Mutating a minibinder against a bacterial thioesterase domain-containing protein

The target is a thioesterase domain-containing protein from bacteria.

Target sequence: MPELNEIRSRFAGDRFATEAAGAAIREAGPGRAVCVMPIRPVHLNANSAPMGGAVFTLADFAFAVAANGFSDRITVTQQVSVSFLSAARGSTLIAEARCLKAGRTTCLYAVEVTDDLGAKVAYLTVNGYTVGAAPGAGKNPV

Starting binder sequence: MSLEELIKKEAEKRVAEMRILPGRKYEYNFVLDLSEDEEGKRVVAWIEYDAKTGELKFDKSYIN

The predicted pose of the binder on its target:
């Protein structure tokens, strides 16, 4: 099993998620990831709540880590359903991605997003599609 | 400036931008481009900031 820092290095190239939004990998294993994102002013809409796009970015990154972190194949997002449940009022968003079903070419994941005060911020289902072997350049198409 | 000092400086800059609540811990990351040292390497740093103590801890890994 790769060490956590090795997984972090593999996804450091997803700089929109890891640098612009600031998502970080807390935990990762086959078919599972926990990612976190400290809330910054750039995330906030005019009402001082994290915008849905920032929430989605964290959740999509968590899916990518869960699906691709321990695989020699590339799984991409095919369809996402997102329900925004309540506004985050804490200081950190937390996304947990879990594989619900993995077939040879298709998969289904759930991603739950909460904040550090226990608010249930969003729930996602992700249909993924496996497109082939991972590129030697470490690309993760999402 | 040493790599560790560069990481700490950037980590402090980043935490200054964050929404901080008392007694919480924050995890974040960033990439540093080390091209000035002629190795052509980049470093990803993973940071833990403890708002109660002000302590920063970090791990790092080189990436291509």
């Amino acid at each position: 099993m790769p060490e956590l820092n090795e997984i972090r290095s593999r996804f450091a190239g997803d700089r929109f998620a890891t640098e612009a939004a600031g998502a970080a990998i807390r935990e990762a294993g086959p078919g599972r990831a926990v990612c976190v994102m400290p809330i910054r002013p750039v995330h906030l809409n005019a009402n001082s709540a994290p915008m849905g796009g920032a929430v989605f970015t964290l959740a999509d990154f968590a899916f990518a880590v869960a699906a691709n972190g321990f695989s020699d194949r590339i799984t991409v997002t095919q369809q996402v359903s997102v329900s925004f449940l309540s506004a985050a009022r804490g200081s950190t968003l937390i996304a947990e991605a879990r594989c619900l079903k993995a077939g040879r070419t298709t998969c289904l994941y759930a991603v739950e997003v909460t904040d550090d005060l226990g608010a249930k911020v969003a729930y996602l289902t992700v249909n993924g599609y496996t497109v082939g072997a991972a590129p030697g350049a470490g690309k993760n198409p999402v | 400036m040493s790599l560790e000092e560069l990481i700490k400086k950037e980590a402090e800059k980043r935490v200054a931008e964050m929404r901080i609540l008392p007694g919480r811990k924050y995890e974040y990351n960033f990439v540093l481009d080390l091209s000035e040292d002629e190795e052509g390497k980049r470093v990803v740093a993973w940071i833990e900031y403890d708002a109660k103590t002000g302590e920063l801890k970090f791990d790092k890994s080189y990436i291509n």

All structures and effects described here come from computational prediction, and none has been measured.

1. The first variant carries N29E, in the binder's first strand. N29 hydrogen-bonds to the backbone of target T18 and A23 and rests against A24. The predicted effect is neutral, so the starting design remains the baseline. The glutamate keeps the A24 contact, reaches target R8 and hydrogen-bonds to the backbone of I25. The asparagine's bonds are gone and other contacts shift, so gains and losses probably cancel.

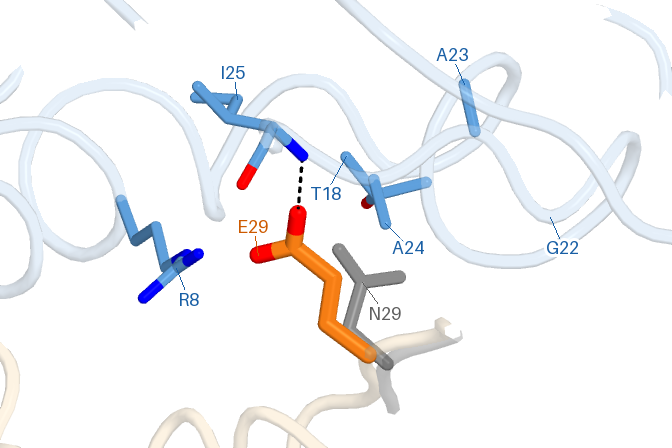
N29E with target R8, T18, A23, A24 and I25, showing the old side chain in gray, the new one in orange and target residues in blue. Here and below, any dashes link polar atoms that lie close in one sampled model; the text goes by what most predictions agree on, which may be fewer bonds.

2. R24A shortens a binder loop residue that forms a salt bridge with target D116 and a hydrogen bond to its backbone. The variant is predicted to bind worse and is dropped. It cannot be placed reliably on the target. Alanine's methyl group can supply neither interaction, which suggests that the arginine helps anchor this loop.

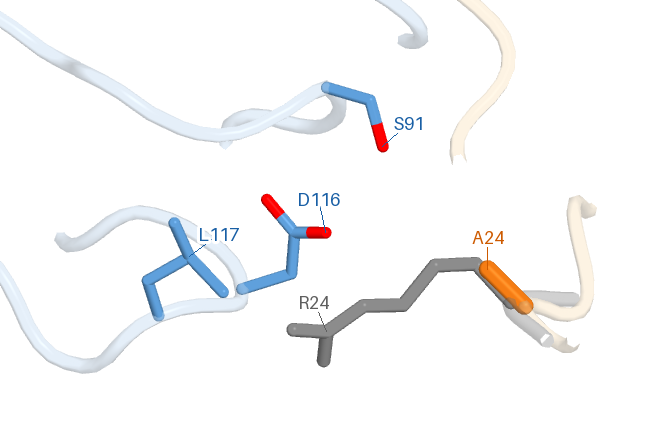
R24A with target S91, D116 and L117.

3. Y62L replaces a tyrosine in the binder's third strand that has no lasting contact with the target. The mutation is predicted to be harmless but no help, and the baseline stands. Leucine also stays clear of the target, which may explain the tolerance. A new hydrogen bond between binder D59 and target N5 brings no evident benefit.

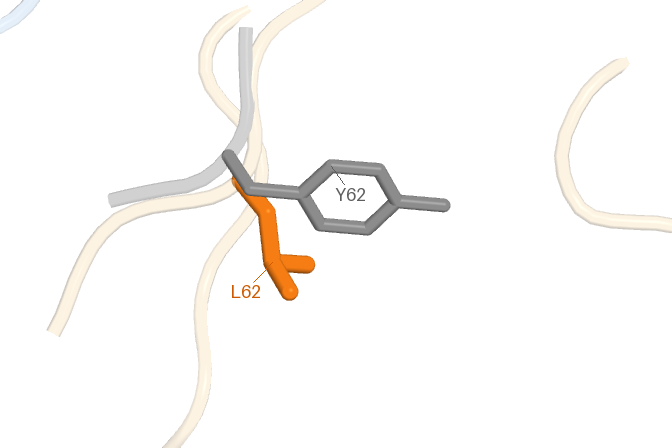
Y62L, with no target residue near enough to draw.

4. Next door, I63R alters a residue that lies against S9 in a target helix. This mutation is computed to be unfavorable and is not kept. No dependable binding arrangement emerges. A long, positive side chain may be a poor replacement for a compact hydrophobic one beside a helix that already carries R8 and R10.

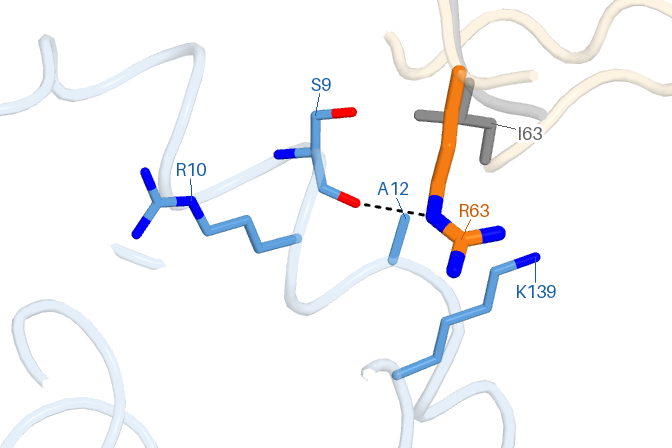
I63R with target S9, R10, A12 and K139.

5. Y26V changes a residue in the binder's first strand whose tyrosine touches target S91 and hydrogen-bonds to it. The variant outperforms the starting design in silico and becomes the baseline. Valine sits against target P38 instead, while binder L21 gains a backbone hydrogen bond to S91. Binder W46 also reaches target R26, and binder S61 bonds to target N5, although N29 loses its bond to T18. A small, branched side chain suits a strand and may let the binder settle more closely around P38.

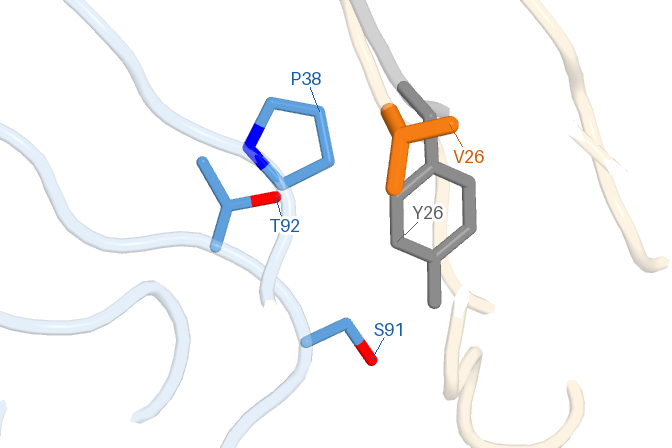
Y26V with target P38, S91 and T92.

6. R19K swaps one positive residue for another in the binder loop, where the backbone of R19 hydrogen-bonds to that of target I39. Predicted binding is essentially unchanged, so R19 stays. Lysine preserves this bond and lies against target P41 and L44. Because the bond joins two main chains, it plausibly works with either side chain.

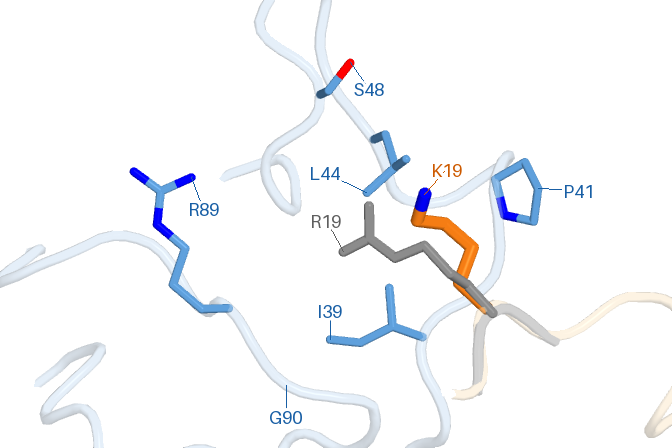
R19K with target I39, P41, L44, S48, R89 and G90.

7. R42V falls in the binder's second strand. R42 is near the like-charged target R15 in the starting design, but has no persistent target contact in the baseline. The predicted effect is negative, and the mutation is set aside. Valine makes no regular contact either, so the interface does not explain the loss.

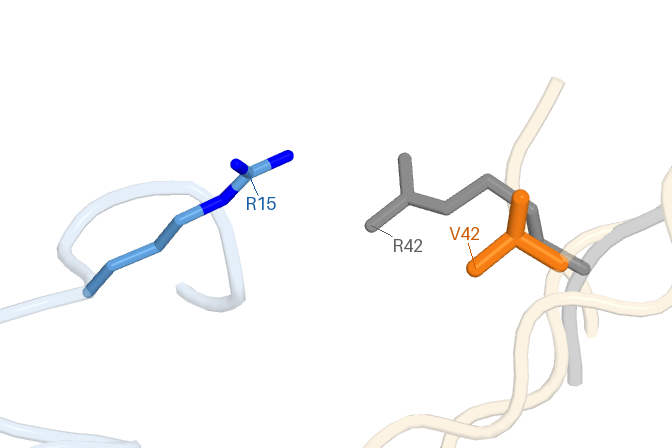
R42V with target R15.

8. R42F puts an aromatic ring at the same position, again replacing an arginine with no firm target partner. The variant is predicted to bind far worse and is discarded. Its placement on the target is uncertain. Both hydrophobic replacements fare poorly, so the arginine may matter to the binder's own structure or polar surface, though the contacts cannot establish this.

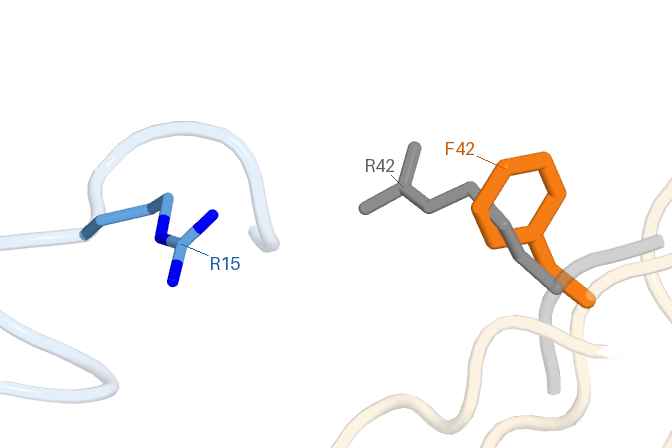
R42F with target R15.

9. E27D trims one methylene from a glutamate in the binder's first strand that forms a salt bridge with target R26. The variant underperforms in silico, and E27 is retained. Aspartate still makes the salt bridge, so charge alone does not account for the difference. The longer glutamate may meet the arginine with better geometry.

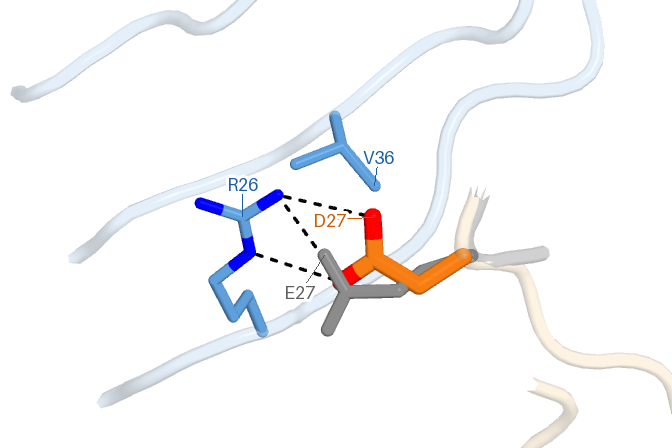
E27D with target R26 and V36.

10. N29E returns, this time on the baseline containing Y26V, where N29 only leans on target A24. The mutation is predicted to be helpful, and Y26V/N29E becomes the baseline. As before, glutamate contacts target R8 and A24 and hydrogen-bonds to the backbone of I25, while a salt bridge between binder E17 and target R40 disappears. The asparagine now has no hydrogen bonds to give up, which may be why the same exchange yields a net gain. A mutation that is neutral in one background can be worth retesting in another.

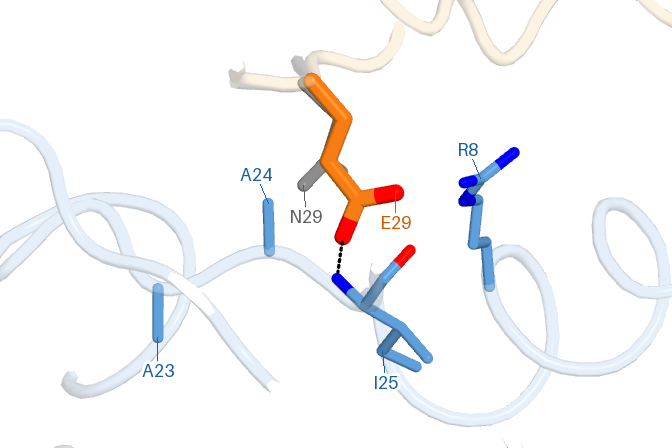
N29E in the Y26V background, with target R8, A23, A24 and I25.

11. Y28F removes the hydroxyl from a tyrosine in the binder's first strand that rests on target P38. The change is computed to be favorable, making Y26V/Y28F/N29E the baseline. Phenylalanine keeps the same contact, so no new interaction accounts for the gain. Aromatic rings pair well with proline, and a hydroxyl with no target partner may simply be costly to bury there.

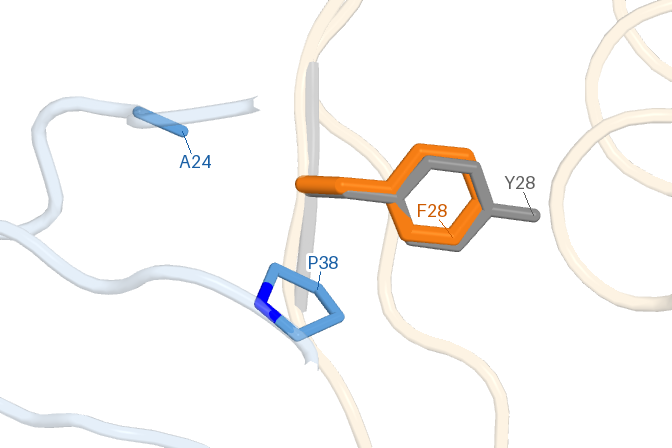
Y28F with target A24 and P38.

12. V26P introduces proline where the binder's valine meets target P38. The variant is predicted to bind worse, so valine stays. Proline only grazes target P38 and T92, and binder V44 and S61 lose their contact and hydrogen bond, respectively, with target N5. Proline has a constrained backbone and no amide hydrogen, so it may distort the strand and shift distant parts of the interface.

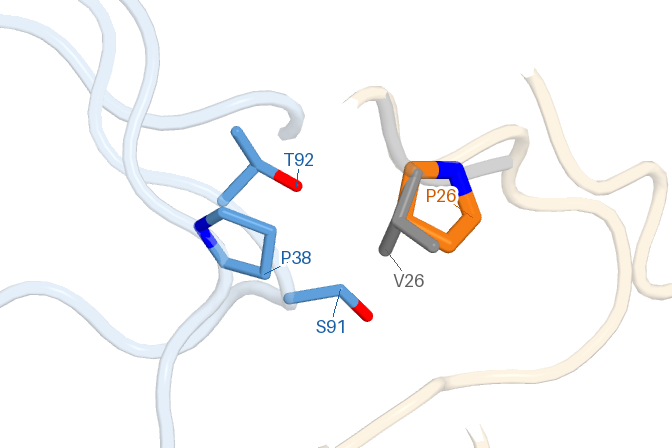
V26P with target P38, S91 and T92.

13. D37Y exchanges an acidic residue for an aromatic one in a binder loop, at a position that does not consistently touch the target. The predicted effect is neutral, and the baseline is unchanged. Tyrosine finds no partner either. Extra aromatic surface presumably offers little when there is nothing for it to cover.

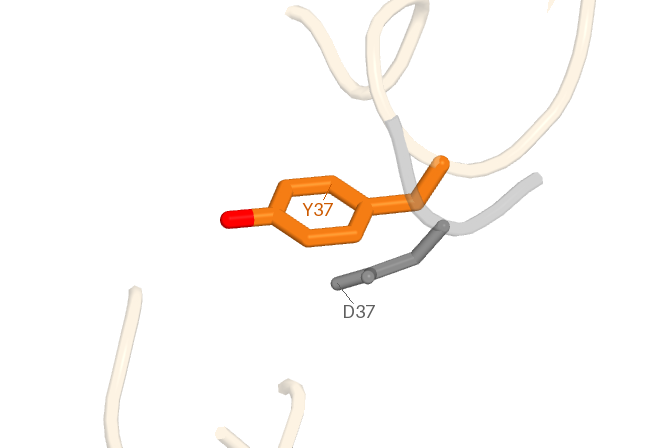
D37Y, with no target residue within drawing range.

14. M18R replaces a binder loop methionine that lies against target P38. The mutation is predicted to be very harmful and is rejected. The modelled complex has no trustworthy orientation. Methionine is flexible and nonpolar, whereas arginine would bring a charge onto this hydrophobic patch and close to target R40, and either could be costly.

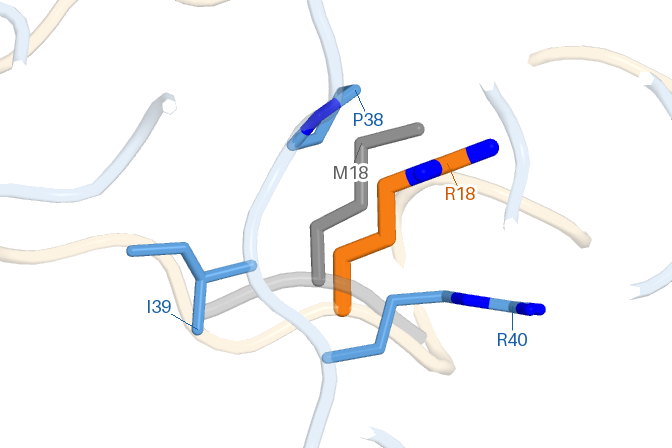
M18R with target P38, I39 and R40.

15. E27F substitutes a ring for the binder glutamate that pairs with target R26. The predicted effect is strongly negative, so the baseline holds. Phenylalanine lies against R26 but cannot form a salt bridge. Binder E29 also loses the salt bridge it makes with target R8 in the baseline, along with its bond to the I25 backbone, and touches T18 instead. Together with E27D, this suggests that position 27 needs both the charge and the reach of glutamate, and that it helps position its neighbors.

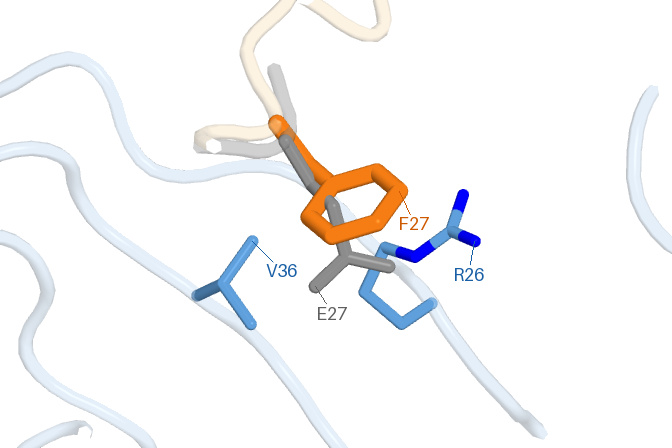
E27F with target R26 and V36.

16. I20V slightly shrinks a binder loop residue that only brushes target S91. The variant performs like the baseline in silico and is not adopted. Valine makes the same marginal contact, so the missing methyl group probably contributes little to the interface.

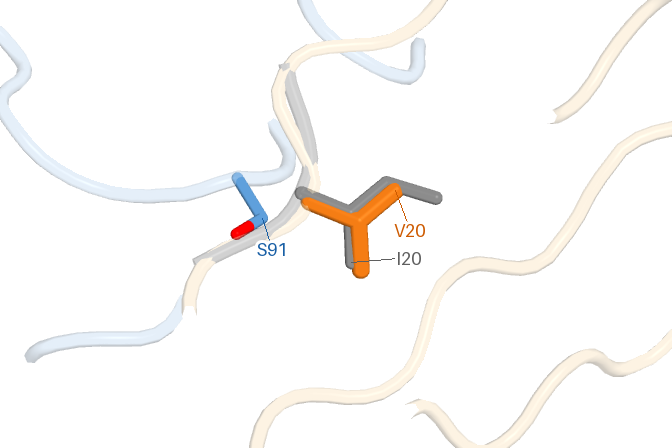
I20V with target S91.

17. F28R replaces the binder ring that sits on target P38. This mutation is computed to be highly unfavorable, and F28 is kept. No convincing bound arrangement is found. As with M18R, a charge near P38 and target R40 is a likely cause. The sequence of predicted preferences here, phenylalanine over tyrosine and both over arginine, fits a site that favors nonpolar surface.

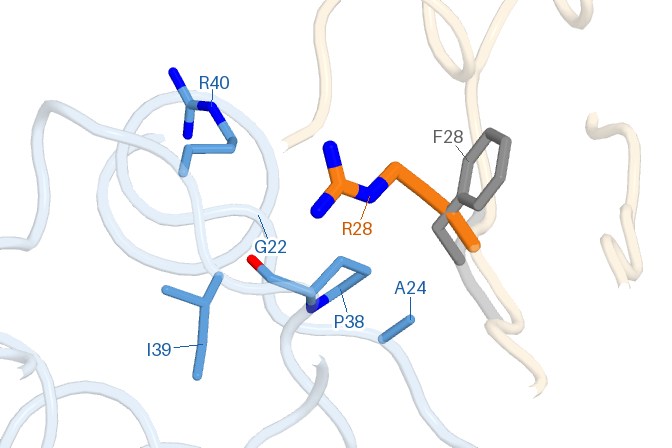
F28R, laid onto the earlier design's pose, with target G22, A24, P38, I39 and R40.

18. E29R reverses the charge of a binder residue that contacts target R8 and A24, forms a salt bridge with R8 and hydrogen-bonds to the I25 backbone. The variant is predicted to bind much worse and is not carried forward. Its position on the target is unresolved. Arginine would replace an attraction to R8 with a repulsion, and it cannot accept a hydrogen bond as a carboxylate does.

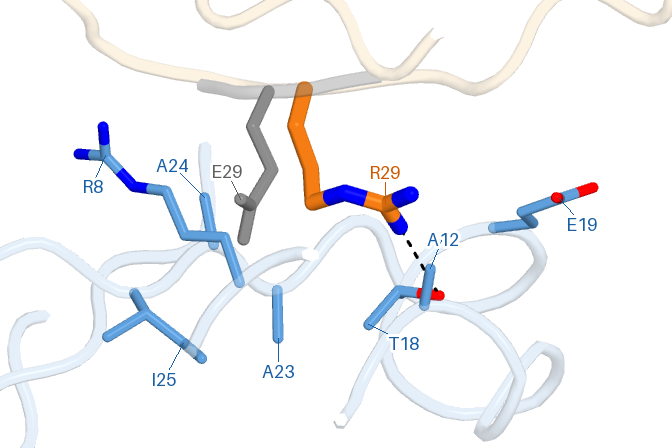
E29R with target R8, A12, T18, E19, A23, A24 and I25.

19. V26F puts an aromatic ring in place of the binder valine that touches target P38. The variant underperforms by a wide margin in silico, and V26 remains. Phenylalanine lies against target S91 instead of P38, and the hydrogen bond from binder S61 to target N5 is lost. The ring occupies a site like that of the original tyrosine but lacks its hydroxyl for bonding to S91, so it seems to offer the advantages of neither tyrosine nor valine.

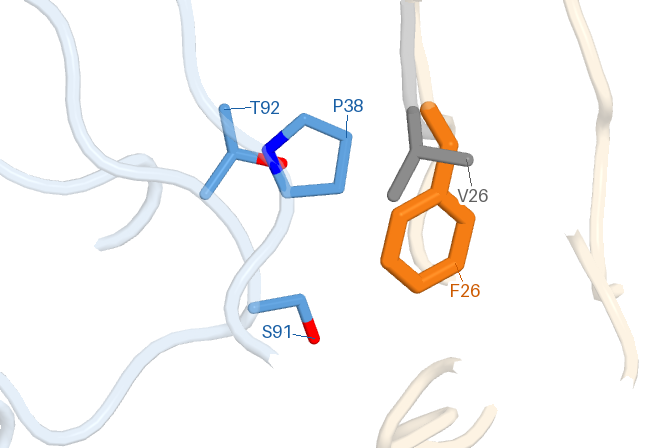
V26F with target P38, S91 and T92.

The best design overall is Y26V/Y28F/N29E. It is predicted to bind far better than the starting design, and its interface is modelled with confidence.

Final binder sequence: MSLEELIKKEAEKRVAEMRILPGRKVEFEFVLDLSEDEEGKRVVAWIEYDAKTGELKFDKSYIN

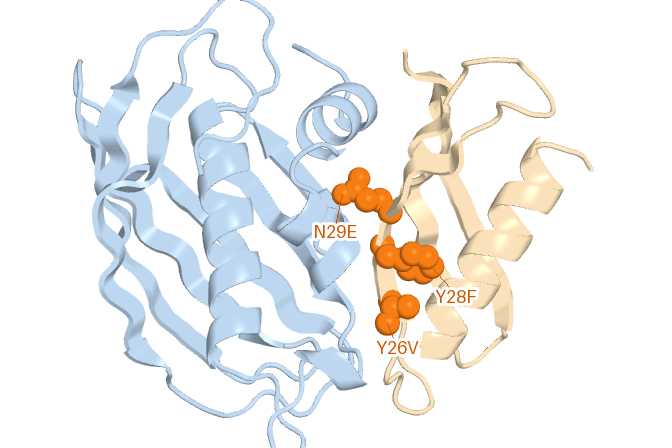
The whole final complex, with the target in pale blue, the binder in pale orange and the side chains that differ from the start as orange spheres.

For this target, the predictions favor a nonpolar cluster around P38, supplied by binder M18, V26 and F28. Position 26 does best with a small, branched side chain, and position 28 with a ring that has no hydroxyl. Beside this cluster they favor complementary charges: glutamate at binder 27 for target R26, glutamate at 29 for target R8 and the I25 backbone, and arginine at 24 for target D116.

Binder R19 and L21 add backbone hydrogen bonds to target I39 and S91, and lysine is tolerated at 19. Binder W46 covers target R8, A24, I25, R26 and V36, while V44, D59 and S61 meet target N5, although none of these four was mutated. Binder I63 provides a compact contact with target S9.

The predictions disfavor arginine at binder positions 18, 28, 29 and 63, proline or phenylalanine at 26, a shorter or aromatic side chain at 27, and alanine at 24. They also disfavor valine or phenylalanine at 42, despite its lack of stable target contacts. The substitutions tried at 20, 37 and 62, which make little or no contact with the target, leave predicted binding about the same.